# Redesigning a minibinder for an RNase H domain protein from Dorea

The starting design was an 83-residue minibinder, modelled against an RNase H type-1 domain-containing protein from Dorea. All structures and binding effects described here were predicted by computation, not measured.

Target sequence: MYKVDIYLAQSTASLSKDERWHGYVVACIKNGEEKTVNGFGHIFGTYHEATLRSLSDALDRLNQSCEVHIHTEDRFVMNMLGTQLEKWAGNNYLNARGEPIKHAELWEEVYVRTRGQLIVAEEGRHSYSEWLDTEMKRRER

Starting binder: SPVEIRLSRRADGRIAVAISRKNPETGRQRYVFMQLSPDDPSELRRDLVRLLEEMGVRPDDEIVVSASPKTLRVLRELLRLLR

Predicted structure:
């Protein structure tokens, strides 16, 4: 099973809905050499929505079962991946009041795209944070 | 600090396993999860062992398990390794 690192970032730290860029890098080591792909998107949305969109897009780049290491500064999304996503998937993405969770369709998309993947998640700033920031700033112009 | 293990059975028959613990190098929570197929007991066992190894779980770790008794019985019967 290949080890793959997924690095996520977005253009603003604001939590509320705003114009923002999001981006990812998918990286693996093949024959002692790092291979990467990346992608960027622009949305009018919340901080967590941007994280989920970039994560879903990154997972879609995988074409086989991998050991996937996810790197993001979004503590809420990281915690929910590890503690709540399985519960939501087993309950049609409803909260305790029987109402859809926030961003239910994105969470479902992420969950489906983790099928066949070993997911390892740990929060924090990462080795591609500055590169992603620079690329997104270039696109804002 | 304790290792938390959650197991649940999905409507499609897959067994969802999530493991969390504090990363001793960073002090931050670390998570691993995988949707396991019960169709091949040997593959299920290898995948579960892989999850435990990724999180550095040892026999002498303090472990807190969250699963229904029914889910645990199914998994134990298939794997014979769950503790």
């Amino acid at each position: 099973m290949y080890k793959v690192d997924i690095y996520l970032a977005q253009s603003t730290a604001s939590l509320s809905k705003d114009e923002r860029w999001h981006g990812y890098v998918v990286a693996c080591i093949k024959n002692g050499e790092e291979k990467t792909v990346n992608g960027f998107g622009h949305i009018f949305g919340t901080y967590h929505e941007a994280t989920l969109r970039s994560l879903s897009d990154a997972l879609d780049r995988l074409n086989q079962s991998c050991e996937v290491h996810i790197h993001t500064e979004d503590r809420f999304v990281m915690n929910m991946l590890g503690t709540q996503l399985e519960k939501w998937a087993g309950n049609n993405y409803l909260n305790a009041r029987g109402e859809p969770i926030k961003h239910a369709e994105l969470w479902e998309e992420v969950y489906v795209r983790t099928r066949g993947q070993l997911i390892v998640a740990e929060e924090g700033r990462h080795s591609y944070s500055e590169w992603l920031d620079t690329e997104m700033k270039r696109r804002e112009r | 600090s304790p290792v938390e293990i959650r197991l649940s059975r999905r409507a499609d028959g897959r067994i969802a396993v999530a493991i969390s613990r504090k990363n001793p190098e960073t002090g931050r929570q670390r998570y691993v999860f995988m949707q396991l197929s019960p169709d091949d007991p040997s593959e299920l066992r290898r995948d579960l062992v892989r999850l435990l190894e990724e999180m550095g779980v040892r026999p002498d770790d303090e472990i807190v398990v969250s699963a229904s008794p029914k889910t645990l019985r199914v998994l134990r019967e298939l794997l014979r390794l769950l503790r």

The binder's third strand lay along a target strand, with Y31 and F33 making backbone hydrogen bonds to target A121 and I119. Their side chains reached a target helix, around M78 to G82. The binder's first helix covered target L118 and V120, while its first two strands approached target G82 and E86. Each mutant was built on the best design so far and compared with it.

## Q35L

Binder Q35, on the third strand, packed against target Y111 and hydrogen-bonded to both Y111 and T114. My read on Q35L was a probable loss in affinity. The mutant could not be placed on the target with confidence, so its contacts are unknown. Leucine cannot make side-chain hydrogen bonds, which may have mattered in this partly polar spot. Q35 stayed.

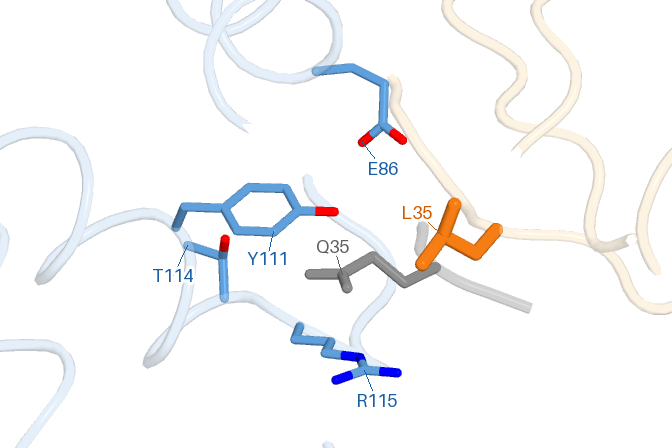
Q35L beside target E86, Y111, T114 and R115, with the old side chain gray, the new one orange and target residues blue. Each close-up shows one of several predicted models, with close polar atoms joined by dashes; some don't hold up in repeat predictions, and the text doesn't count them.

## F33I

Binder F33, in the same strand, rested on target L81, T114 and I119. For F33I, predicted binding improved, and the substitution was carried forward. Isoleucine gave up T114 but kept L81, I119 and the backbone pairing, while binder Y31 gained contact with target T83. A compact, β-branched side chain suits a strand and may have let the surfaces settle closer, despite lost hydrogen bonds from binder T26 and Q35.

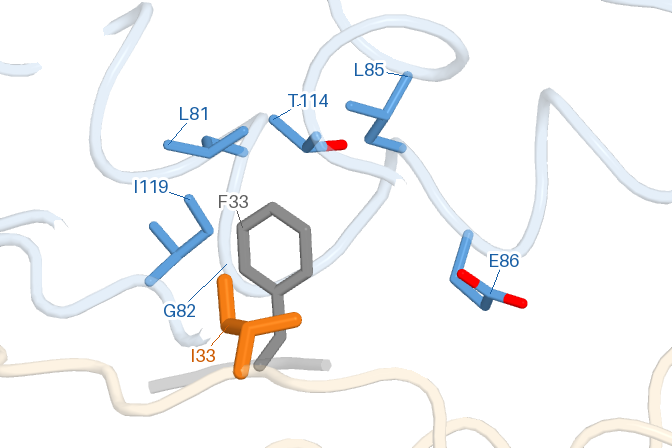
F33I among target L81, G82, L85, E86, T114 and I119.

## R80E

Binder R80, in the second helix, had no lasting contact with the target. Under R80E, the modelled interface became neither stronger nor weaker. Glutamate made no steady contact either, so the charge reversal was probably too remote to matter. It was not kept.

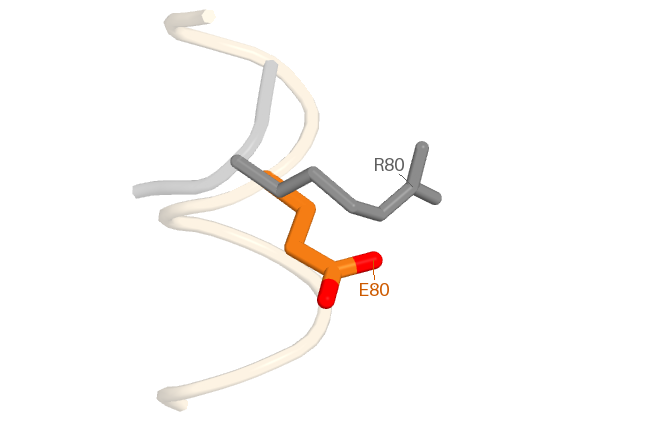
R80E, with no target residue near enough to be drawn.

## Y31T

Binder Y31 lay across target M78, N79, G82 and T83, with a hydrogen bond to N79. The predicted effect of Y31T was strongly unfavorable, and tyrosine stayed. Threonine kept only the backbone bond to target A121, and binder N23 and R30 lost their polar links to target E122. Glycine leaves room on a helix surface for a flat ring, and threonine was presumably too short to fill it.

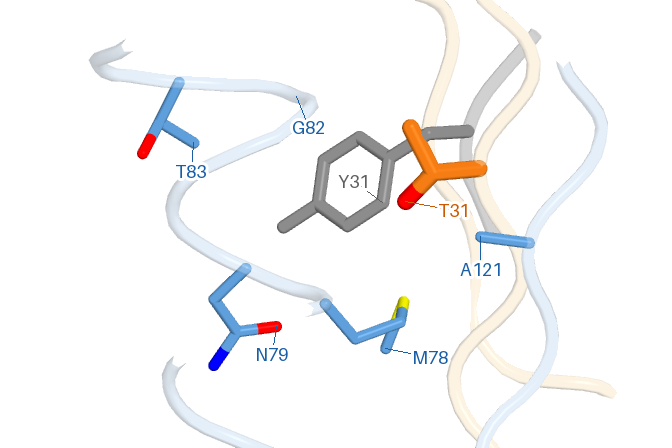
Y31T with target M78, N79, G82, T83 and A121.

## M34H

Binder M34, on the other face of the third strand, touched target L118. I read M34H as probably making no real difference to affinity. Histidine kept that contact and added a hydrogen bond to the backbone of target Q117. Such a bond may barely repay the cost of displacing water. Methionine remained.

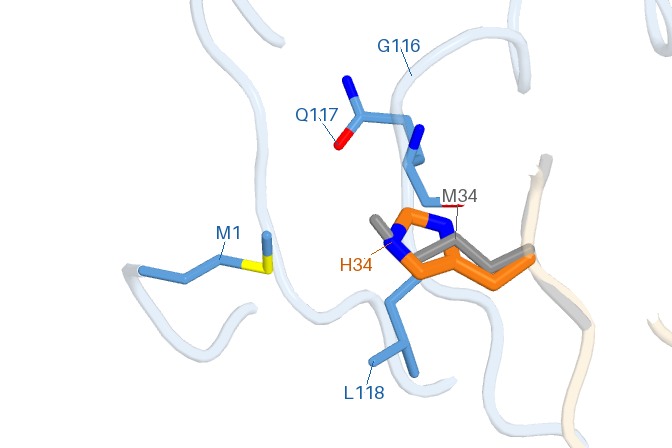
M34H near target M1, G116, Q117 and L118.

## E54Q

Binder E54, in the first helix, packed on target V120 and sat near the similarly charged E67. With E54Q, predicted binding was essentially unchanged. Glutamine still touched V120 and removed the pairing of negative charges, suggesting that relieving repulsion was not enough by itself. The substitution was set aside.

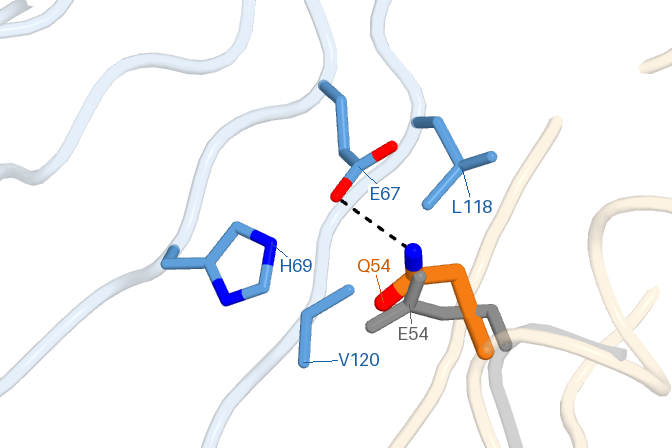
E54Q facing target E67, H69, L118 and V120.

## I33V

Binder I33 packed against target L81 and I119. Under I33V, the interface was predicted to weaken, so isoleucine stayed. Valine preserved the backbone pairing but lost both packing contacts. Being one carbon shorter, it apparently fell short of this hydrophobic patch, at a cost in this version of the binder.

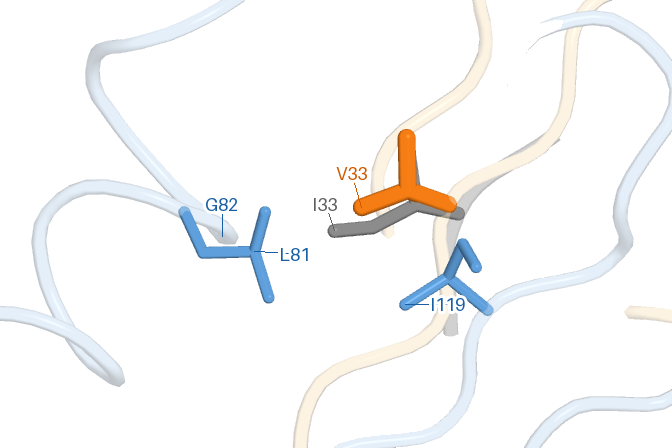
I33V beside target L81, G82 and I119.

## E54L

Binder E54 still lay on target V120, close to E67. E54L was evaluated, and its computed effect on binding was favorable, so it was carried forward. Leucine packed on target E67 and L118, and binder Y31 picked up target A121. Since glutamine had removed the charge without benefit, the gain probably came from nonpolar packing against L118 and the carbon stem of E67.

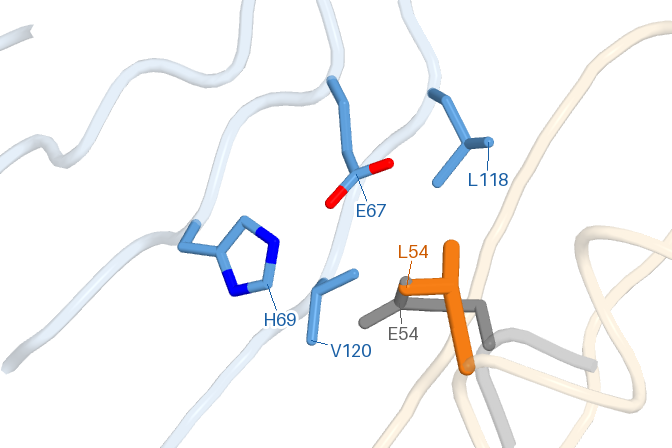
E54L with target E67, H69, L118 and V120.

## R28K

Binder R28, early in the third strand, touched target E123 and lay near the positively charged R75. My read on R28K was that affinity probably held steady. Lysine kept the E123 contact and was no longer close to R75, which suggests that this repulsion had cost little. Arginine was retained.

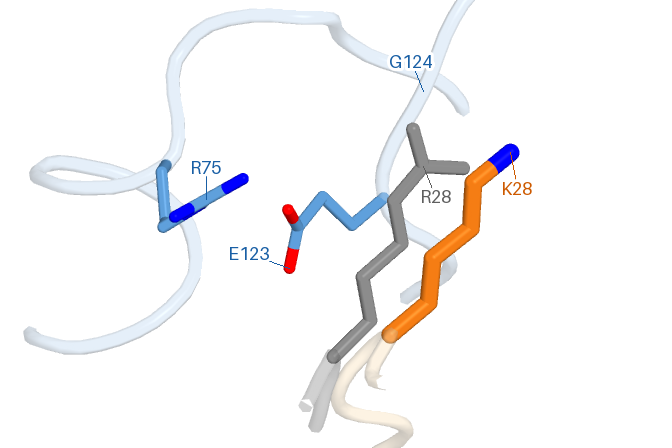
R28K near target R75, E123 and G124.

## Q29R

Binder Q29, next along the strand, only grazed target N79 and A121. The binding prediction for Q29R matched the best design so far. Arginine merely brushed A121, apparently finding no partner for its charge, and was not adopted.

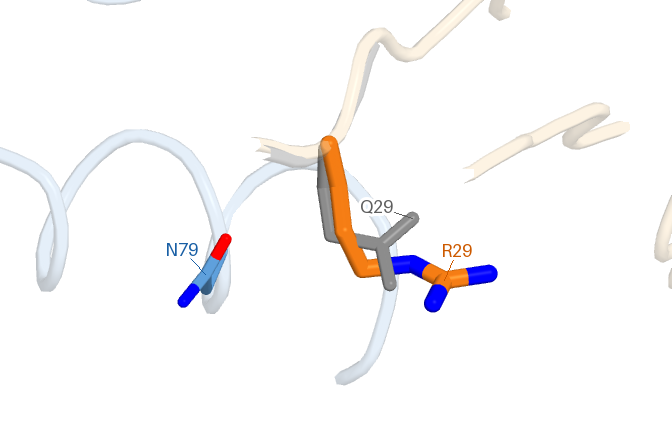
Q29R beside target N79.

## M34Y

Binder M34 still rested on target L118. Under M34Y, the modelled interface was about as strong as before, and methionine stayed. Tyrosine reached target Q117 as well as L118, but binder R10 lost contact with target Y111, and binder Y31 with target A121. These changes may have cancelled out.

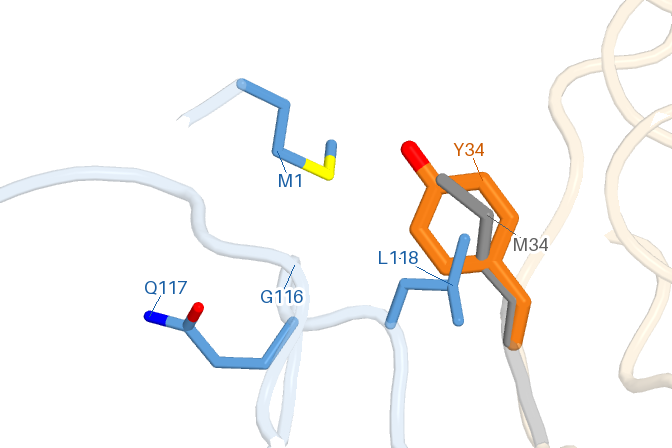
M34Y among target M1, G116, Q117 and L118.

## S8R, R9L and M34Y

In the binder's first strand, S8 skimmed target E86 and R9 made no steady contact, while M34 in the third touched target L118. Together, S8R, R9L and M34Y were predicted to favor binding, and all three were carried forward.

R8 packed on target E86 and K87, Y34 spread over target M1, Q117 and L118, and L9 stayed clear of the interface. Arginine's long side chain offers a plausible way to extend coverage along the target helix. However, M34Y alone had been neutral and the other two were never tried separately, so no single substitution can take the credit.

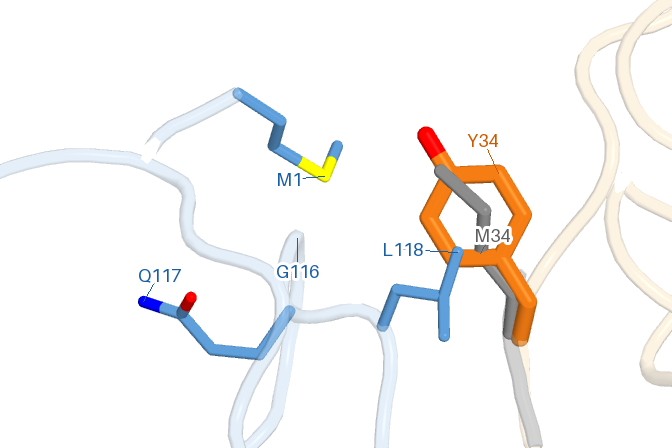
M34Y in the triple mutant, with target M1, G116, Q117 and L118.

## Q35E

Binder Q35 now held a hydrogen bond to target Y111. I read Q35E as probably leaving affinity where it was. Glutamate traded that bond for a salt bridge with target R115, seemingly an even exchange. Alongside Q35L, this suggested that the site accepts polar side chains more readily than a hydrophobic one. Glutamine stayed.

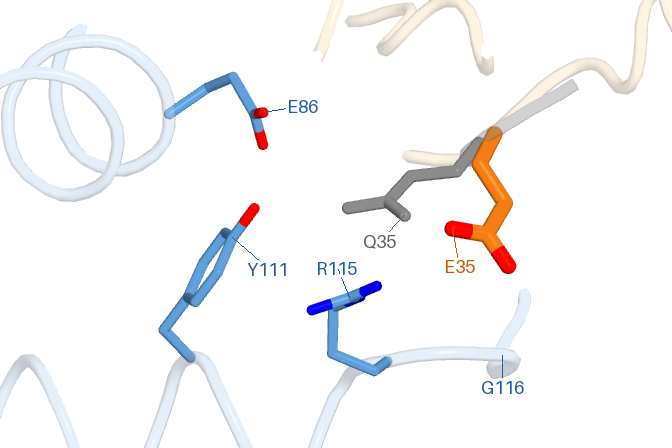
Q35E near target E86, Y111, R115 and G116.

## R28H

Binder R28 lay against target E123. For R28H, predicted binding was unchanged relative to the best design so far. Histidine kept the contact and hydrogen-bonded to target R75, but was not adopted. With lysine also neutral, this position at the interface's edge appeared tolerant.

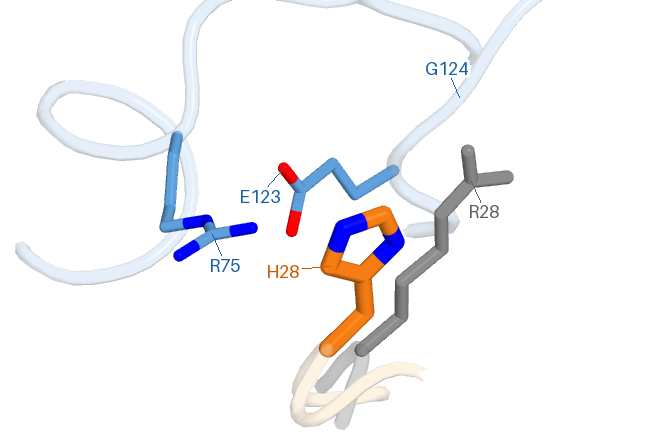
R28H with target R75, E123 and G124.

## A16Q

Binder A16, in the second strand, packed on target E86. Under A16Q, the computed interface neither gained nor lost strength. Glutamine touched the same residue, so its extra length seemed to add nothing, and alanine stayed. Binder Q35 lost its hydrogen bond to target Y111, suggesting that this bond was dispensable here.

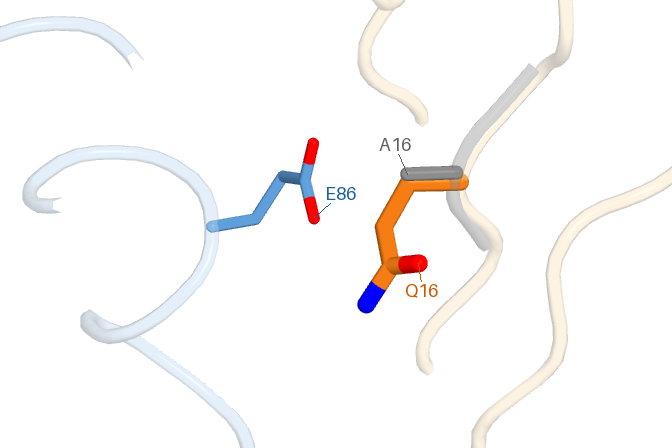
A16Q beside target E86.

## Q29R, I63L and K70D

Binder Q29 made a backbone hydrogen bond to target E123, whereas I63 in the fourth strand and K70 in the second helix had no steady target contacts. The combined effect of Q29R, I63L and K70D was predicted to be neutral, and none was kept. R29 only brushed target M78, A121 and E123, and the other two remained off the interface, probably leaving the main contacts little disturbed.

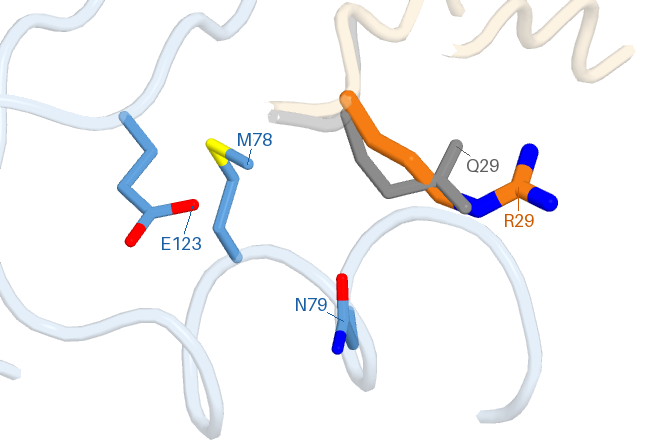
Q29R in the triple mutant, near target M78, N79 and E123.

## L54W

Binder L54 packed on target E67 and L118. My read on L54W was a probable drop in affinity, so leucine stayed. Tryptophan found no steady contact, and binder L51 also lost target L118, which was now touched by the binder's L78 and L81. The large ring probably could not fit where leucine had, shifting how the binder sat.

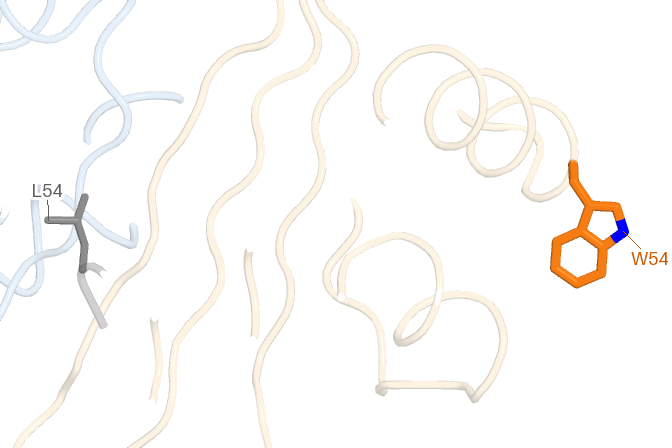
L54W with the old binder laid onto the new pose and no target residue near enough to be drawn.

## R30E

Binder R30, in the third strand, made only glancing contact with target H69, V120, A121 and E122. With R30E, predicted binding weakened, and arginine was retained. Glutamate placed a negative charge near target E122, and binder Y31 lost contact with target T83. Repulsion is the likely explanation: even a lightly touching residue can matter through its charge.

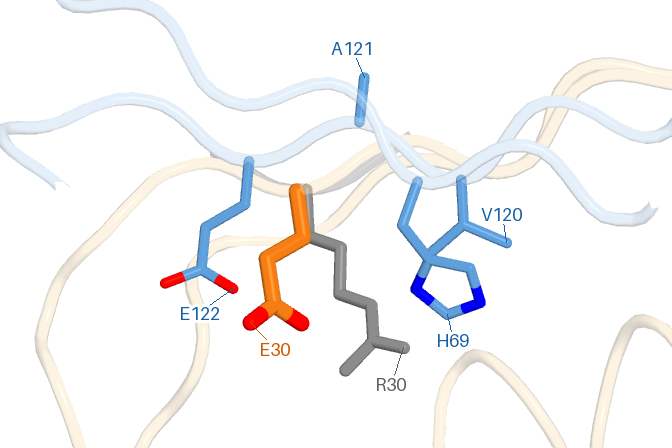
R30E facing target H69, V120, A121 and E122.

## I33V

Binder I33 now packed on target L81, G82 and I119. Under I33V in this background, the modelled interface was about equally strong, and isoleucine stayed. Valine again kept only the backbone pairing, so its contacts do not explain why it fared differently than before. The substitutions adopted in between may have made the binder less dependent on this side chain.

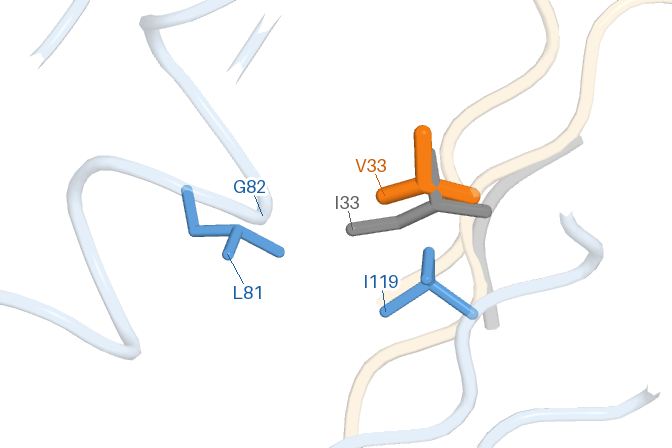
I33V with target L81, G82 and I119.

## The resulting design

The best design overall carried S8R, R9L, F33I, M34Y and E54L. It was predicted to bind far better than the start, with a confidently modelled interface.

Final binder: SPVEIRLRLRADGRIAVAISRKNPETGRQRYVIYQLSPDDPSELRRDLVRLLELMGVRPDDEIVVSASPKTLRVLRELLRLLR

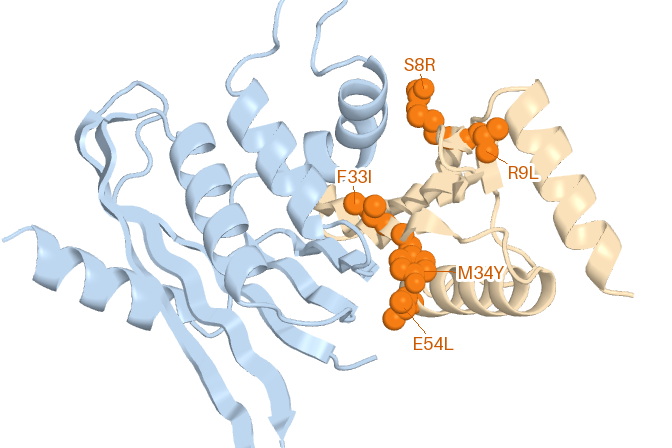
The whole final complex, with the target pale blue, the binder pale orange and side chains that differ from the start as orange spheres.

## What this target wants from a binder

The predictions favor a binder strand paired with target I119 and A121, with side chains packing on both faces. On one face, binder position 31 wants a broad side chain such as tyrosine, covering target M78, N79, G82 and T83. Position 33 did best with isoleucine against target L81 and I119. It beat phenylalanine, and valine at most matched it.

On the other face, the predictions favor a medium-sized hydrophobic residue at binder position 54, joining L51 over target L118. Position 34 accepted methionine, histidine or tyrosine there. Around the rim, position 35 suited glutamine or glutamate near target Y111 and R115. Arginine at position 8, against target E86 and K87, was favored only as part of a combination.

The changes to avoid, by these predictions, are threonine at binder position 31, leucine at 35, tryptophan at 54 and a negative charge at 30 beside target E122. Extra polar contacts at the edges brought little on their own, whereas the predicted gains accompanied well-fitted packing.